Target, large ribosomal subunit protein eL30: MVATKKTKKSLESINSRLQLVMKSGKYVLGYKQTLKMIRHGKVKLVILANNCPALRKSEVEYYAMLAKTGVHHYSGNNIELGTACGKYYRVCTLAIIDPGDSDIIRNMPEQTGEK

Starting design, a 72-residue minibinder: GDEEEEESAEGILEFIRDIIPYLKIAIKRGDKEKIRKYTNYALRAIERARKNGIYDSFLEYALEFLLVVLNQ

Predicted starting complex, target first:
């Protein structure tokens, strides 16, 4: 019965899992590369920053739905997501192709209270 | 303003530039957690830029601003 901690620490725990993907997994960063990989059927999970433009967000969600790829709406902005990826540039959209050692896919069905 | 796929001089400088407004808002609101967070992000990016040999007067402005913030 320890599920109650998830809401308070979701951003921090996803950041740690994401860093492990960056170290041990395979991914692409950016809107165009994310859509390309979704269409090729190679994406296990898509992550969108909270300030992703609405039109871009809708398009990614649509293609992810067609490919049956999960989408996580990251609670931070593109600065925070870029930093979580270990980068010194903004990241609005990223696609995880291989989580490597990370359990990010297994622990990602949650979004901030959405059904 | 699109996100960069690879680290570049323009990408790092834009990253730092975009942090400054968020930091200014956090200071106005008195949000100590966000002030520390964004200051740390900017300082790390400035250090990275310098290690990559990026020389830009904006970096000097940003560092001076961050040092003032840290002394508050």
């Amino acid at each position: 019965m320890v599920a109650t901690k998830k809401t308070k620490k979701s951003l921090e725990s996803i950041n740690s899992r994401l860093q492990l993907v960056m170290k041990s997994g395979k991914y692409v960063l950016g809107y165009k590369q994310t859509l390309k990989m979704i269409r090729h059927g190679k994406v296990k999970l898509v992550i969108l920053a909270n300030n992703c433009p609405a039109l871009r967000k809708s398009e990614v969600e649509y293609y992810a739905m067609l490919a049956k790829t999960g989408v996580h709406h990251y609670s931070g902005n593109n600065i925070e997501l870029g930093t979580a990826c270990g980068k010194y540039y903004r990241v609005c959209t990223l696609a995880i192709i291989d989580p490597g050692d990370s359990d990010i896919i297994r622990n990602m069905p949650e979004q901030t209270g959405e059904k | 303003g699109d996100e960069e796929e690879e680290e570049s001089a323009e990408g790092i400088l834009e990253f730092i530039r975009d942090i400054i407004p968020y930091l200014k808002i956090a200071i106005k609101r008195g949000d100590k957690e966000k002030i520390r967070k964004y200051t740390n992000y900017a300082l790390r990016a400035i250090e990275r830029a310098r290690k990559n040999g990026i020389y830009d007067s904006f970096l000097e402005y940003a560092l001076e601003f961050l040092l003032v913030v840290l002394n508050q």

The site on the target included a helical stretch bearing Asn77, Ile79, Glu80 and Thr83, a loop running from Lys87 to Cys92, and nearby Gly30. The binder faced it with two helices and an acidic N-terminal tail. Every structure and outcome here came from computation, with predicted interface quality standing in for measured affinity. Each mutant was built from, and compared with, the best design so far, called the incumbent.

## Mutant 1: Gly1 and Tyr22

Gly1 was changed to Gln and Tyr22 to Thr. The glycine had only grazed target Arg90, while the tyrosine, in the first helix, rested against target Asn77 and Ile79. The mutant came out far behind in the prediction, with no reliable pose. Threonine may have been too small to cover Ile79, although the two changes could not be separated.

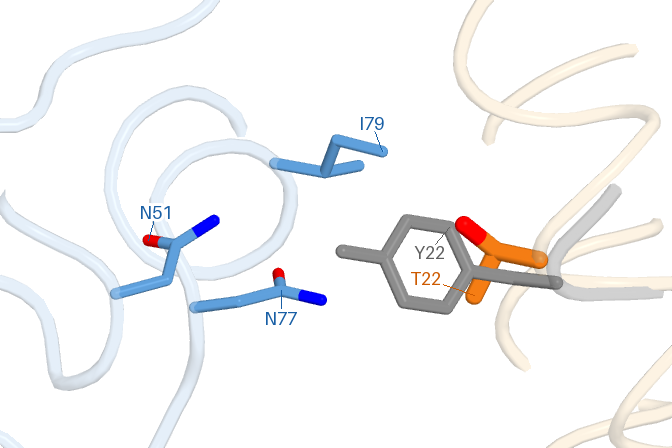
Binder Tyr22 to Thr near target Asn51, Asn77 and Ile79, with the old side chain gray, the new one orange and target residues blue. Throughout, dashed lines are the polar contacts of just the one model drawn; only those that persist from model to model count as bonds in the text.

## Mutant 2: Tyr41

Tyr41, which lay against target Thr83 from the second helix, became Phe. Predicted binding was essentially unchanged, and the starting design stayed the incumbent. Phenylalanine packed against Thr83 and also target Glu80, suggesting that the hydroxyl was dispensable here.

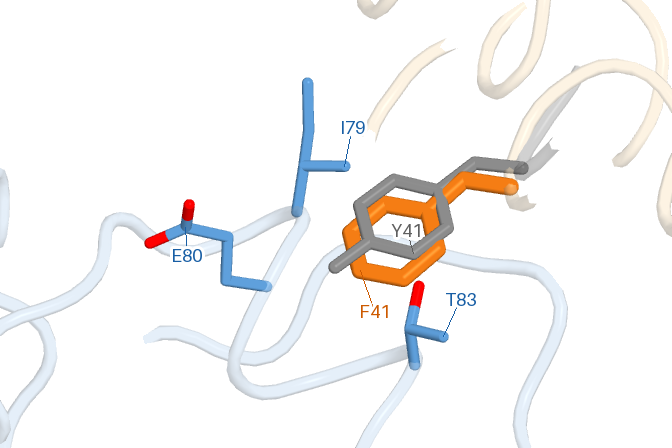
Binder Tyr41 to Phe beside target Ile79, Glu80 and Thr83.

## Mutant 3: Tyr22 and Arg44

This mutant paired Tyr22 to Phe with Arg44 to Tyr. Tyr22 had covered target Asn77 and Ile79, and Arg44, in the second helix, had brushed target Tyr88. The calculation strongly disfavored the pair and gave no dependable pose. Both replacements of Tyr22 removed its phenol group, which may have mattered, but neither was tested alone.

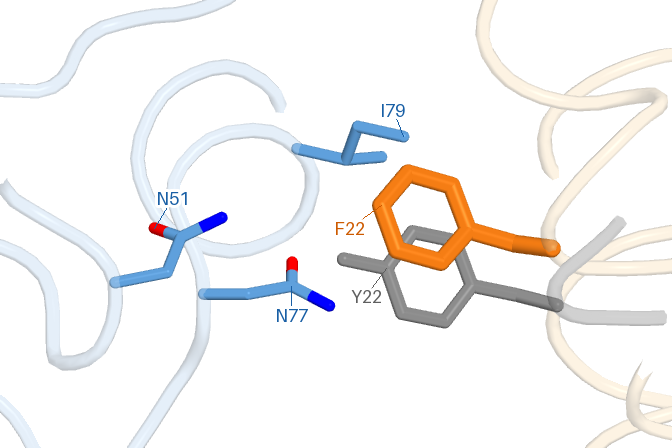
Binder Tyr22 to Phe near target Asn51, Asn77 and Ile79.

## Mutant 4: Tyr41

Tyr41, the neighbor of target Thr83, was changed to Trp. The result was a much poorer predicted binder that could not be placed with confidence. Since phenylalanine had been tolerated, the likely problem was size: the space seemed to admit a single ring but not the broader indole.

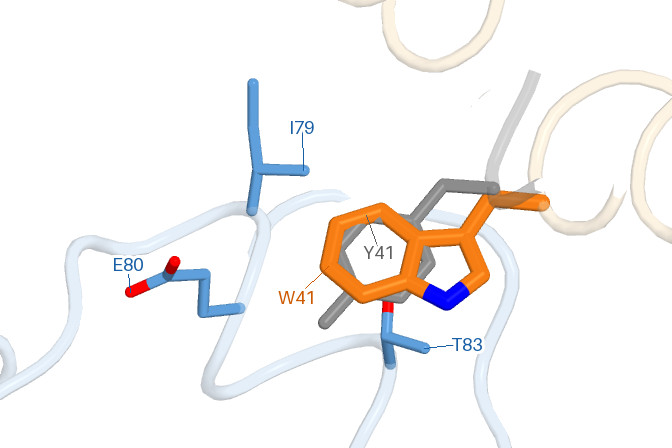
Binder Tyr41 to Trp beside target Ile79, Glu80 and Thr83.

## Mutant 5: Glu3

In the tail, Glu3 was changed to Asp. The glutamate had touched target Gly30 and Cys92. This change was predicted to boost binding greatly, and the mutant became the incumbent.

Asp3 kept those contacts, hydrogen-bonded to the backbone of target Tyr31, Cys92 and Thr93 and to the Thr93 side chain, and formed a salt bridge with target Arg56. Being one methylene shorter probably placed the carboxylate where backbone amides and the arginine could all reach it. The rest of the tail settled differently too: the Asp2 backbone bonded to target Asn78, and Glu5 traded its bond with target Tyr89 for one to the backbone of target Gln33.

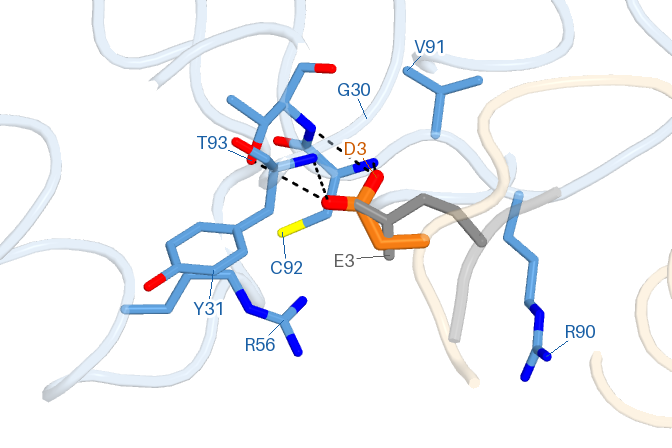
Binder Glu3 to Asp among target Gly30, Tyr31, Arg56, Cys92 and Thr93.

## Mutant 6: Phe15 and Tyr41

Phe15 was changed to Tyr and Tyr41 to Phe. From the first helix, Phe15 had nestled among target Ile79, Tyr88, Tyr89 and Arg90, while Tyr41 now touched target Ile79 and Thr83. The modelled interface improved, and both changes were carried forward.

Tyr15 preserved the ring's packing and added a hydrogen bond to target Thr83, and Phe41 lay across target Ile79, Glu80 and Thr83. Because Phe41 alone had been neutral in the starting design, the new hydroxyl was the likelier contributor, though Tyr15 was not tested by itself.

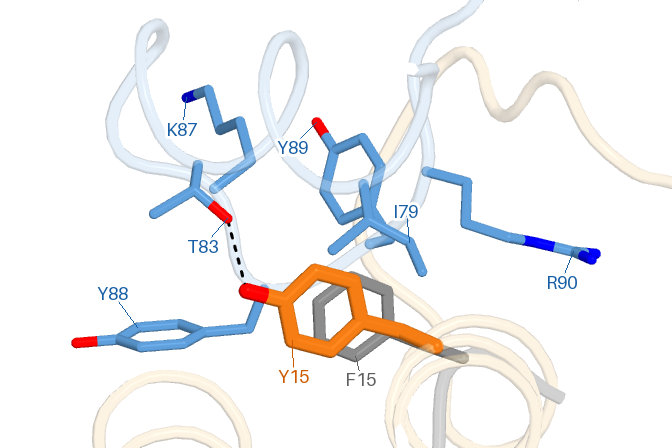
Binder Phe15 to Tyr among target Ile79, Thr83, Tyr88, Tyr89 and Arg90.

## Mutant 7: Glu14 and Ala45

Glu14 in the first helix became Ile, and Ala45 in the second became Gly. In the incumbent, Glu14 made only slight contact with target Arg90, and Ala45 sat against target Tyr88. The mutant came out ahead in the prediction and took over as incumbent.

Ile14 packed against Arg90, whose aliphatic stem can accept a nonpolar partner, while Gly45 scarcely reached Tyr88. Asp3 gained contact with target Val91 but lost its bond to the Thr93 side chain. Tyr15 no longer packed against Arg90, and binder Arg17 came close to that like charge. The isoleucine's packing may have outweighed these costs, but credit could not be assigned to either change.

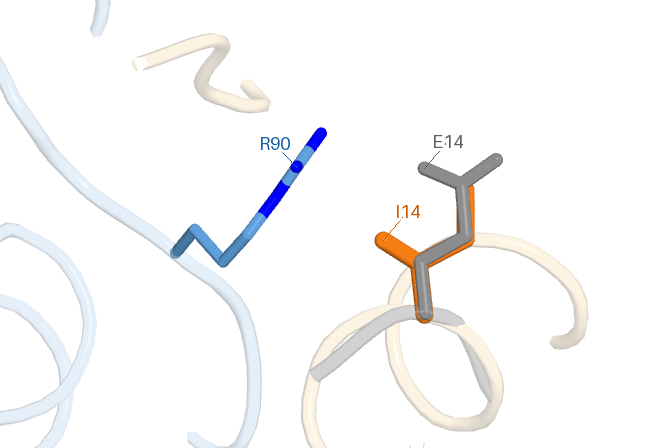
Binder Glu14 to Ile beside target Arg90.

## Mutant 8: Ala9 and Val68

Ala9 in the first helix was changed to Pro, and Val68 in the third to Tyr. Neither had lasting contact with the target. The calculation disfavored the mutant. The new residues also stayed clear of the target, yet the tail lost its bonds to target Asn78 and Tyr31, even as Arg44 gained one to target Tyr88. Proline restricts the backbone and might have redirected the tail, but direct contacts offered no explanation.

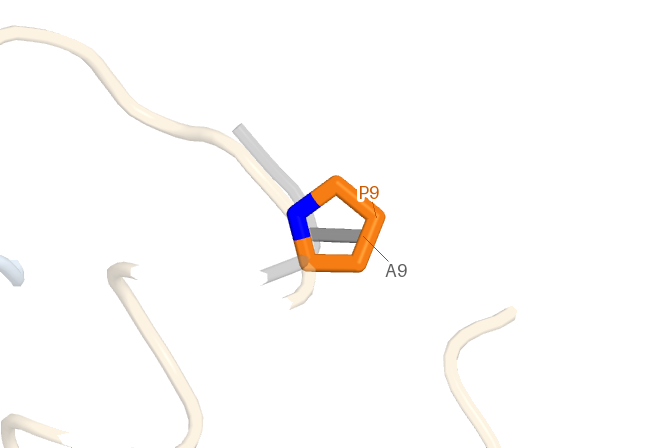
Binder Ala9 to Pro, with no target residue near enough to draw.

## Mutant 9: Glu4 and Arg48

The changes were Glu4 to Gly and Arg48 to Tyr. Glu4 had touched target Tyr89 and held target Arg90 through a salt bridge and a backbone hydrogen bond. Arg48, in the second helix, had leaned on target Tyr88. The prediction was about level, so the incumbent stayed.

Tyr48 kept the Tyr88 contact, but Gly4 hardly met the target and the pose shifted. Asp3 lost its links to target Tyr31 and Arg56, while its backbone bonded to Arg90 and Glu5 bonded to target Asn78. The rearranged tail apparently made up for its losses.

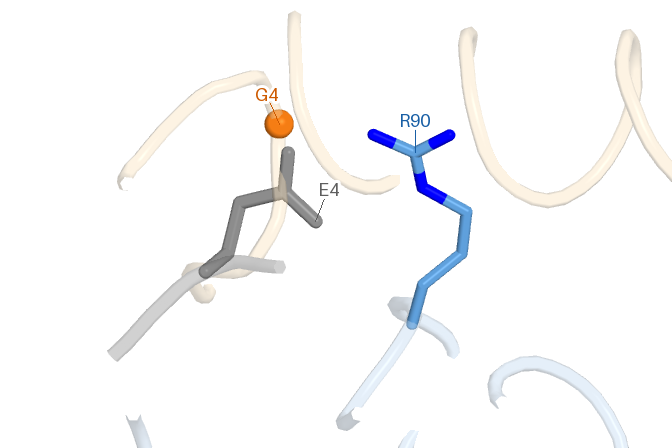
Binder Glu4 to Gly near target Arg90, with the old binder superposed on the new pose.

## Mutant 10: Asp2 and Phe41

Asp2, whose backbone bonded to target Asn78, became Trp. Phe41, spanning target Ile79, Glu80 and Thr83, became Asn. The modelled interface deteriorated sharply.

Trp2 retained the backbone bond and reached target Asn51 and Pro53, but Asn41 only skimmed Thr83. Binder Tyr22 came away from Ile79, and binder Lys37 lost its salt bridge to Glu80. Replacing the ring with a small polar group plausibly loosened this patch, though Trp2 may have contributed.

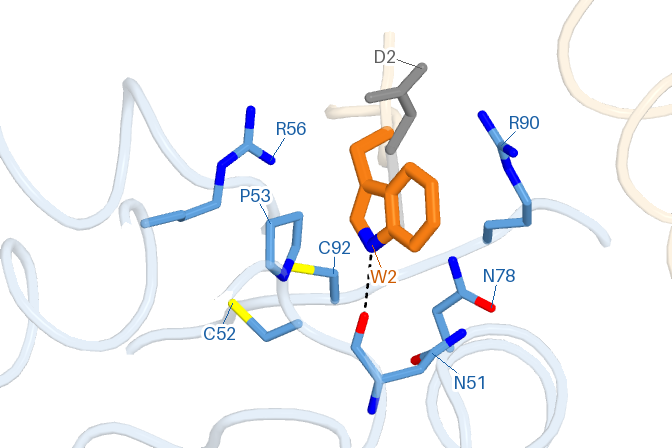
Binder Asp2 to Trp near target Asn51, Pro53 and Asn78.

## Mutant 11: Lys28 and Tyr61

Lys28 in the first helix was changed to Ala, and Tyr61 in the third to Glu. Neither regularly touched the target. Predicted binding held steady, and the incumbent was retained. The replacements also remained outside the interface, which probably explained the tolerance.

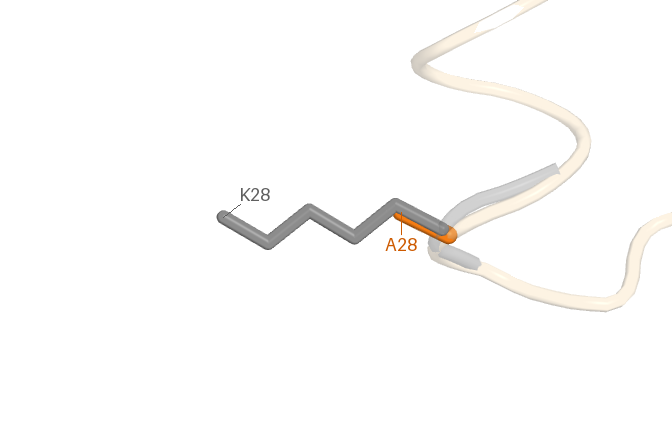
Binder Lys28 to Ala, with no target residue in drawing range.

## Mutant 12: Asp2 and Asp3

Asp2 became Asn and Asp3 returned to Glu. Asp2 had bonded to target Asn78, and Asp3 to target Arg56 and the backbone of target Tyr31, Cys92 and Thr93. This was a poorer predicted binder. Neither new residue held a stable contact, and Glu4 and Glu5 lost bonds too. Despite the accompanying change, the result agreed with mutant 5: the right charge on a longer side chain seemed insufficient.

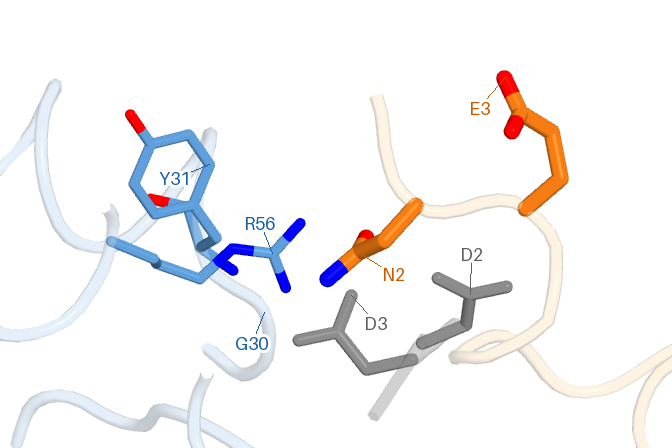
Binder Asp3 to Glu and Asp2 to Asn near target Gly30, Tyr31 and Arg56, with the old binder superposed on the new pose.

## Mutant 13: Gly11 and Arg44

Gly11 in the first helix was changed to Trp, and Arg44 to Asp. Gly11 had lightly touched target Tyr88 and Tyr89, and Arg44 had grazed Tyr88. Together the changes were predicted to diminish binding substantially.

Trp11 packed against Tyr89 and Asp44 remained marginal, while the tail lost its links to target Tyr31, Arg56 and Asn78. The bulky indole may have displaced the tail, or the charge reversal may have been responsible.

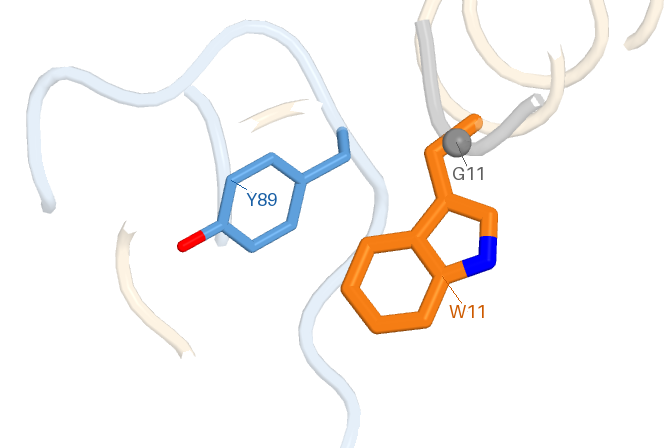
Binder Gly11 to Trp beside target Tyr89.

## Mutant 14: Glu6 and Arg44

Glu6 in the tail became Ile, and Arg44 became Lys. They had made only glancing contact with target Tyr89 and Tyr88, respectively. The mutant fell behind in the prediction. Both new contacts were equally faint, but Asp2 lost its bond to target Asn78 and Asp3 its packing against target Val91 and Cys92. The local contacts did not reveal why.

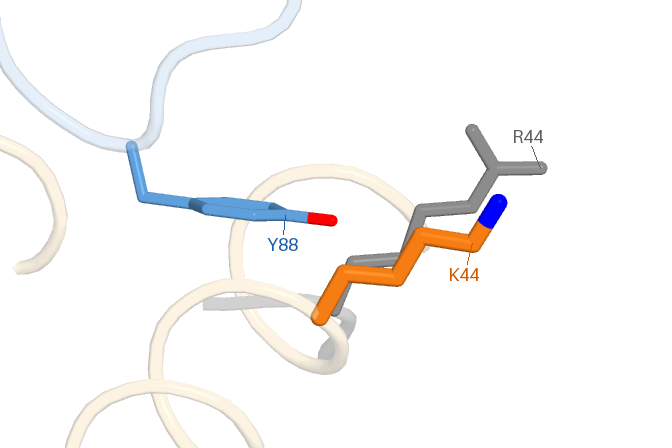
Binder Arg44 to Lys near target Tyr88.

## Mutant 15: Asp3 and Phe41

Asp3, the partner of target Arg56 and the nearby backbone, was changed to Gln. Phe41, lying over target Ile79, Glu80 and Thr83, was changed to Asp. The calculation heavily disfavored this combination.

Gln3 found no lasting partner, and neighboring tail contacts disappeared. Asp41 touched and hydrogen-bonded to Thr83 but no longer covered Ile79 or Glu80. Both changes probably hurt, one removing a well-placed charge and the other putting an acid near Glu80.

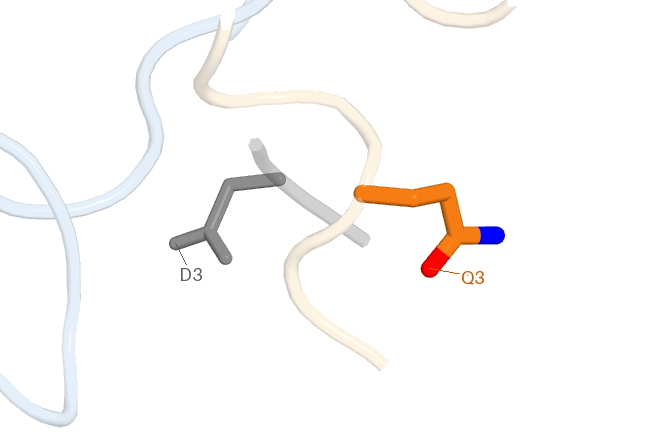
Binder Asp3 to Gln, with the old binder superposed on the new pose and no target residue near enough to draw.

## Mutant 16: Asp3 and Glu6

Asp3 became Thr and Glu6 became Asp. The former had engaged target Arg56 and the surrounding backbone, whereas the latter had just reached target Tyr89. The modelled interface deteriorated. Asp6 stayed peripheral, Thr3 made no persistent contact, and the tail let go of target Gln33 and Asn78. A short, neutral side chain presumably could not stand in for the carboxylate, although Asp6 was not ruled out.

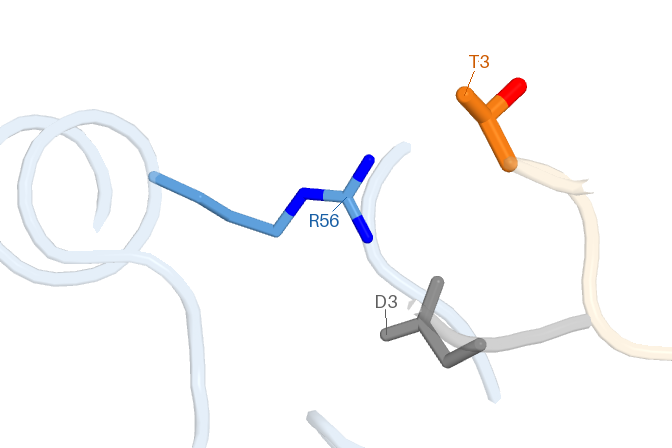
Binder Asp3 to Thr near target Arg56, with the old binder superposed on the new pose.

## Mutant 17: Tyr15 and Arg48

Tyr15 returned to Phe, and Arg48 was changed to Lys. Tyr15 had packed among target Ile79, Tyr88 and Tyr89 and bonded to target Thr83, while Arg48 lay on Tyr88. The mutant was a far poorer predicted binder.

Both replacements still packed against the target, and Phe41 gained contacts with target Gly86, Lys87 and Tyr88. However, the Thr83 hydrogen bond was gone, as was the salt bridge from Asp3 to target Arg56. This fitted mutant 6 in suggesting a role for the hydroxyl, though Lys48 could have shared the blame.

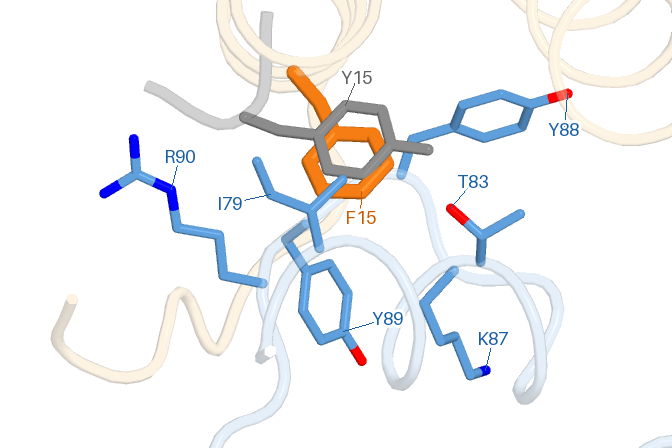
Binder Tyr15 to Phe among target Ile79, Thr83, Tyr88, Tyr89 and Arg90.

## Mutant 18: Asp3

Asp3, with its bonds to target Arg56 and the backbone of target Tyr31, Cys92 and Thr93, was changed to Pro. This was predicted to diminish binding. Pro3 had no stable contact, and the tail lost its hold on target Gln33 and Asn78. Glu5 took over the interactions with Arg56 and the Cys92 backbone, suggesting that this spot attracted a carboxylate, but the substitute arrangement did not fully compensate.

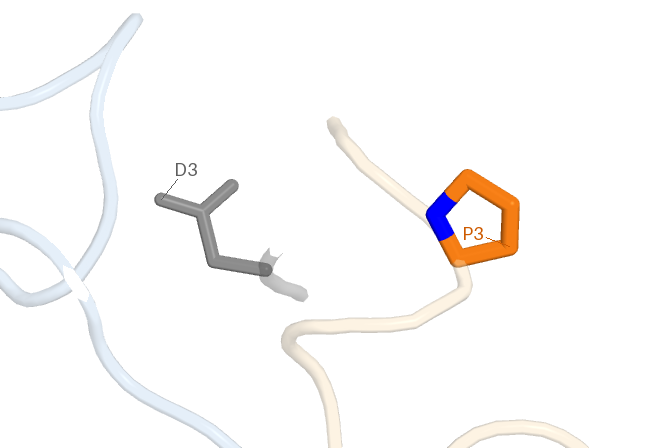
Binder Asp3 to Pro, with the old binder superposed on the new pose and no target residue in drawing range.

## The resulting design

Mutant 7 was the best overall, with a confidently modelled interface that came out far ahead of the starting design. It carried Glu3 to Asp, Glu14 to Ile, Phe15 to Tyr, Tyr41 to Phe and Ala45 to Gly.

Final sequence: GDDEEEESAEGILIYIRDIIPYLKIAIKRGDKEKIRKYTNFALRGIERARKNGIYDSFLEYALEFLLVVLNQ

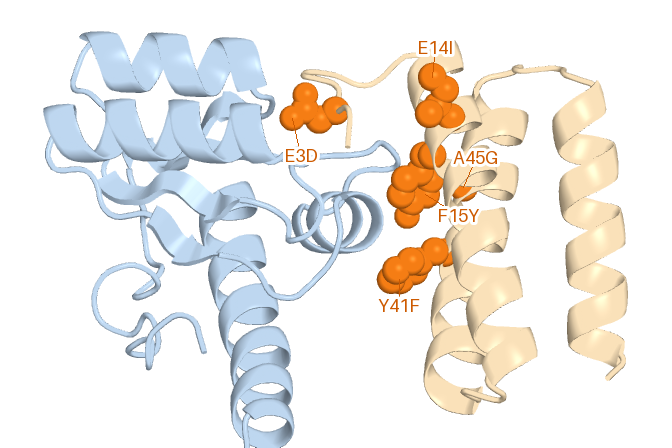
The final complex, with the target pale blue, the binder pale orange and the side chains that differ from the start as orange spheres.

## What this target wants

The predictions favored a short acidic side chain at binder position 3, reaching target Arg56 and the backbone of target Tyr31, Cys92 and Thr93. Aspartate gave the clearest gain, and designs with Glu, Gln, Thr or Pro there fell behind.

They also favored aromatic rings around target Ile79 and Thr83: Tyr at binder position 15, with its hydroxyl on Thr83, Phe or Tyr at 41, and probably Tyr at 22. In the final model, binder Ile19 added to this packing, Lys37 and Tyr38 engaged target Glu80, Ile14 and Asp18 met target Arg90, and Ile12 and Arg48 lay against target Tyr88.

The calculations argued against Trp at position 41 and, from paired changes only, against small polar residues there or replacing Tyr22 or Arg44. Added contacts, like those of Trp2 and Trp11, did not ensure a better prediction when established ones were lost elsewhere.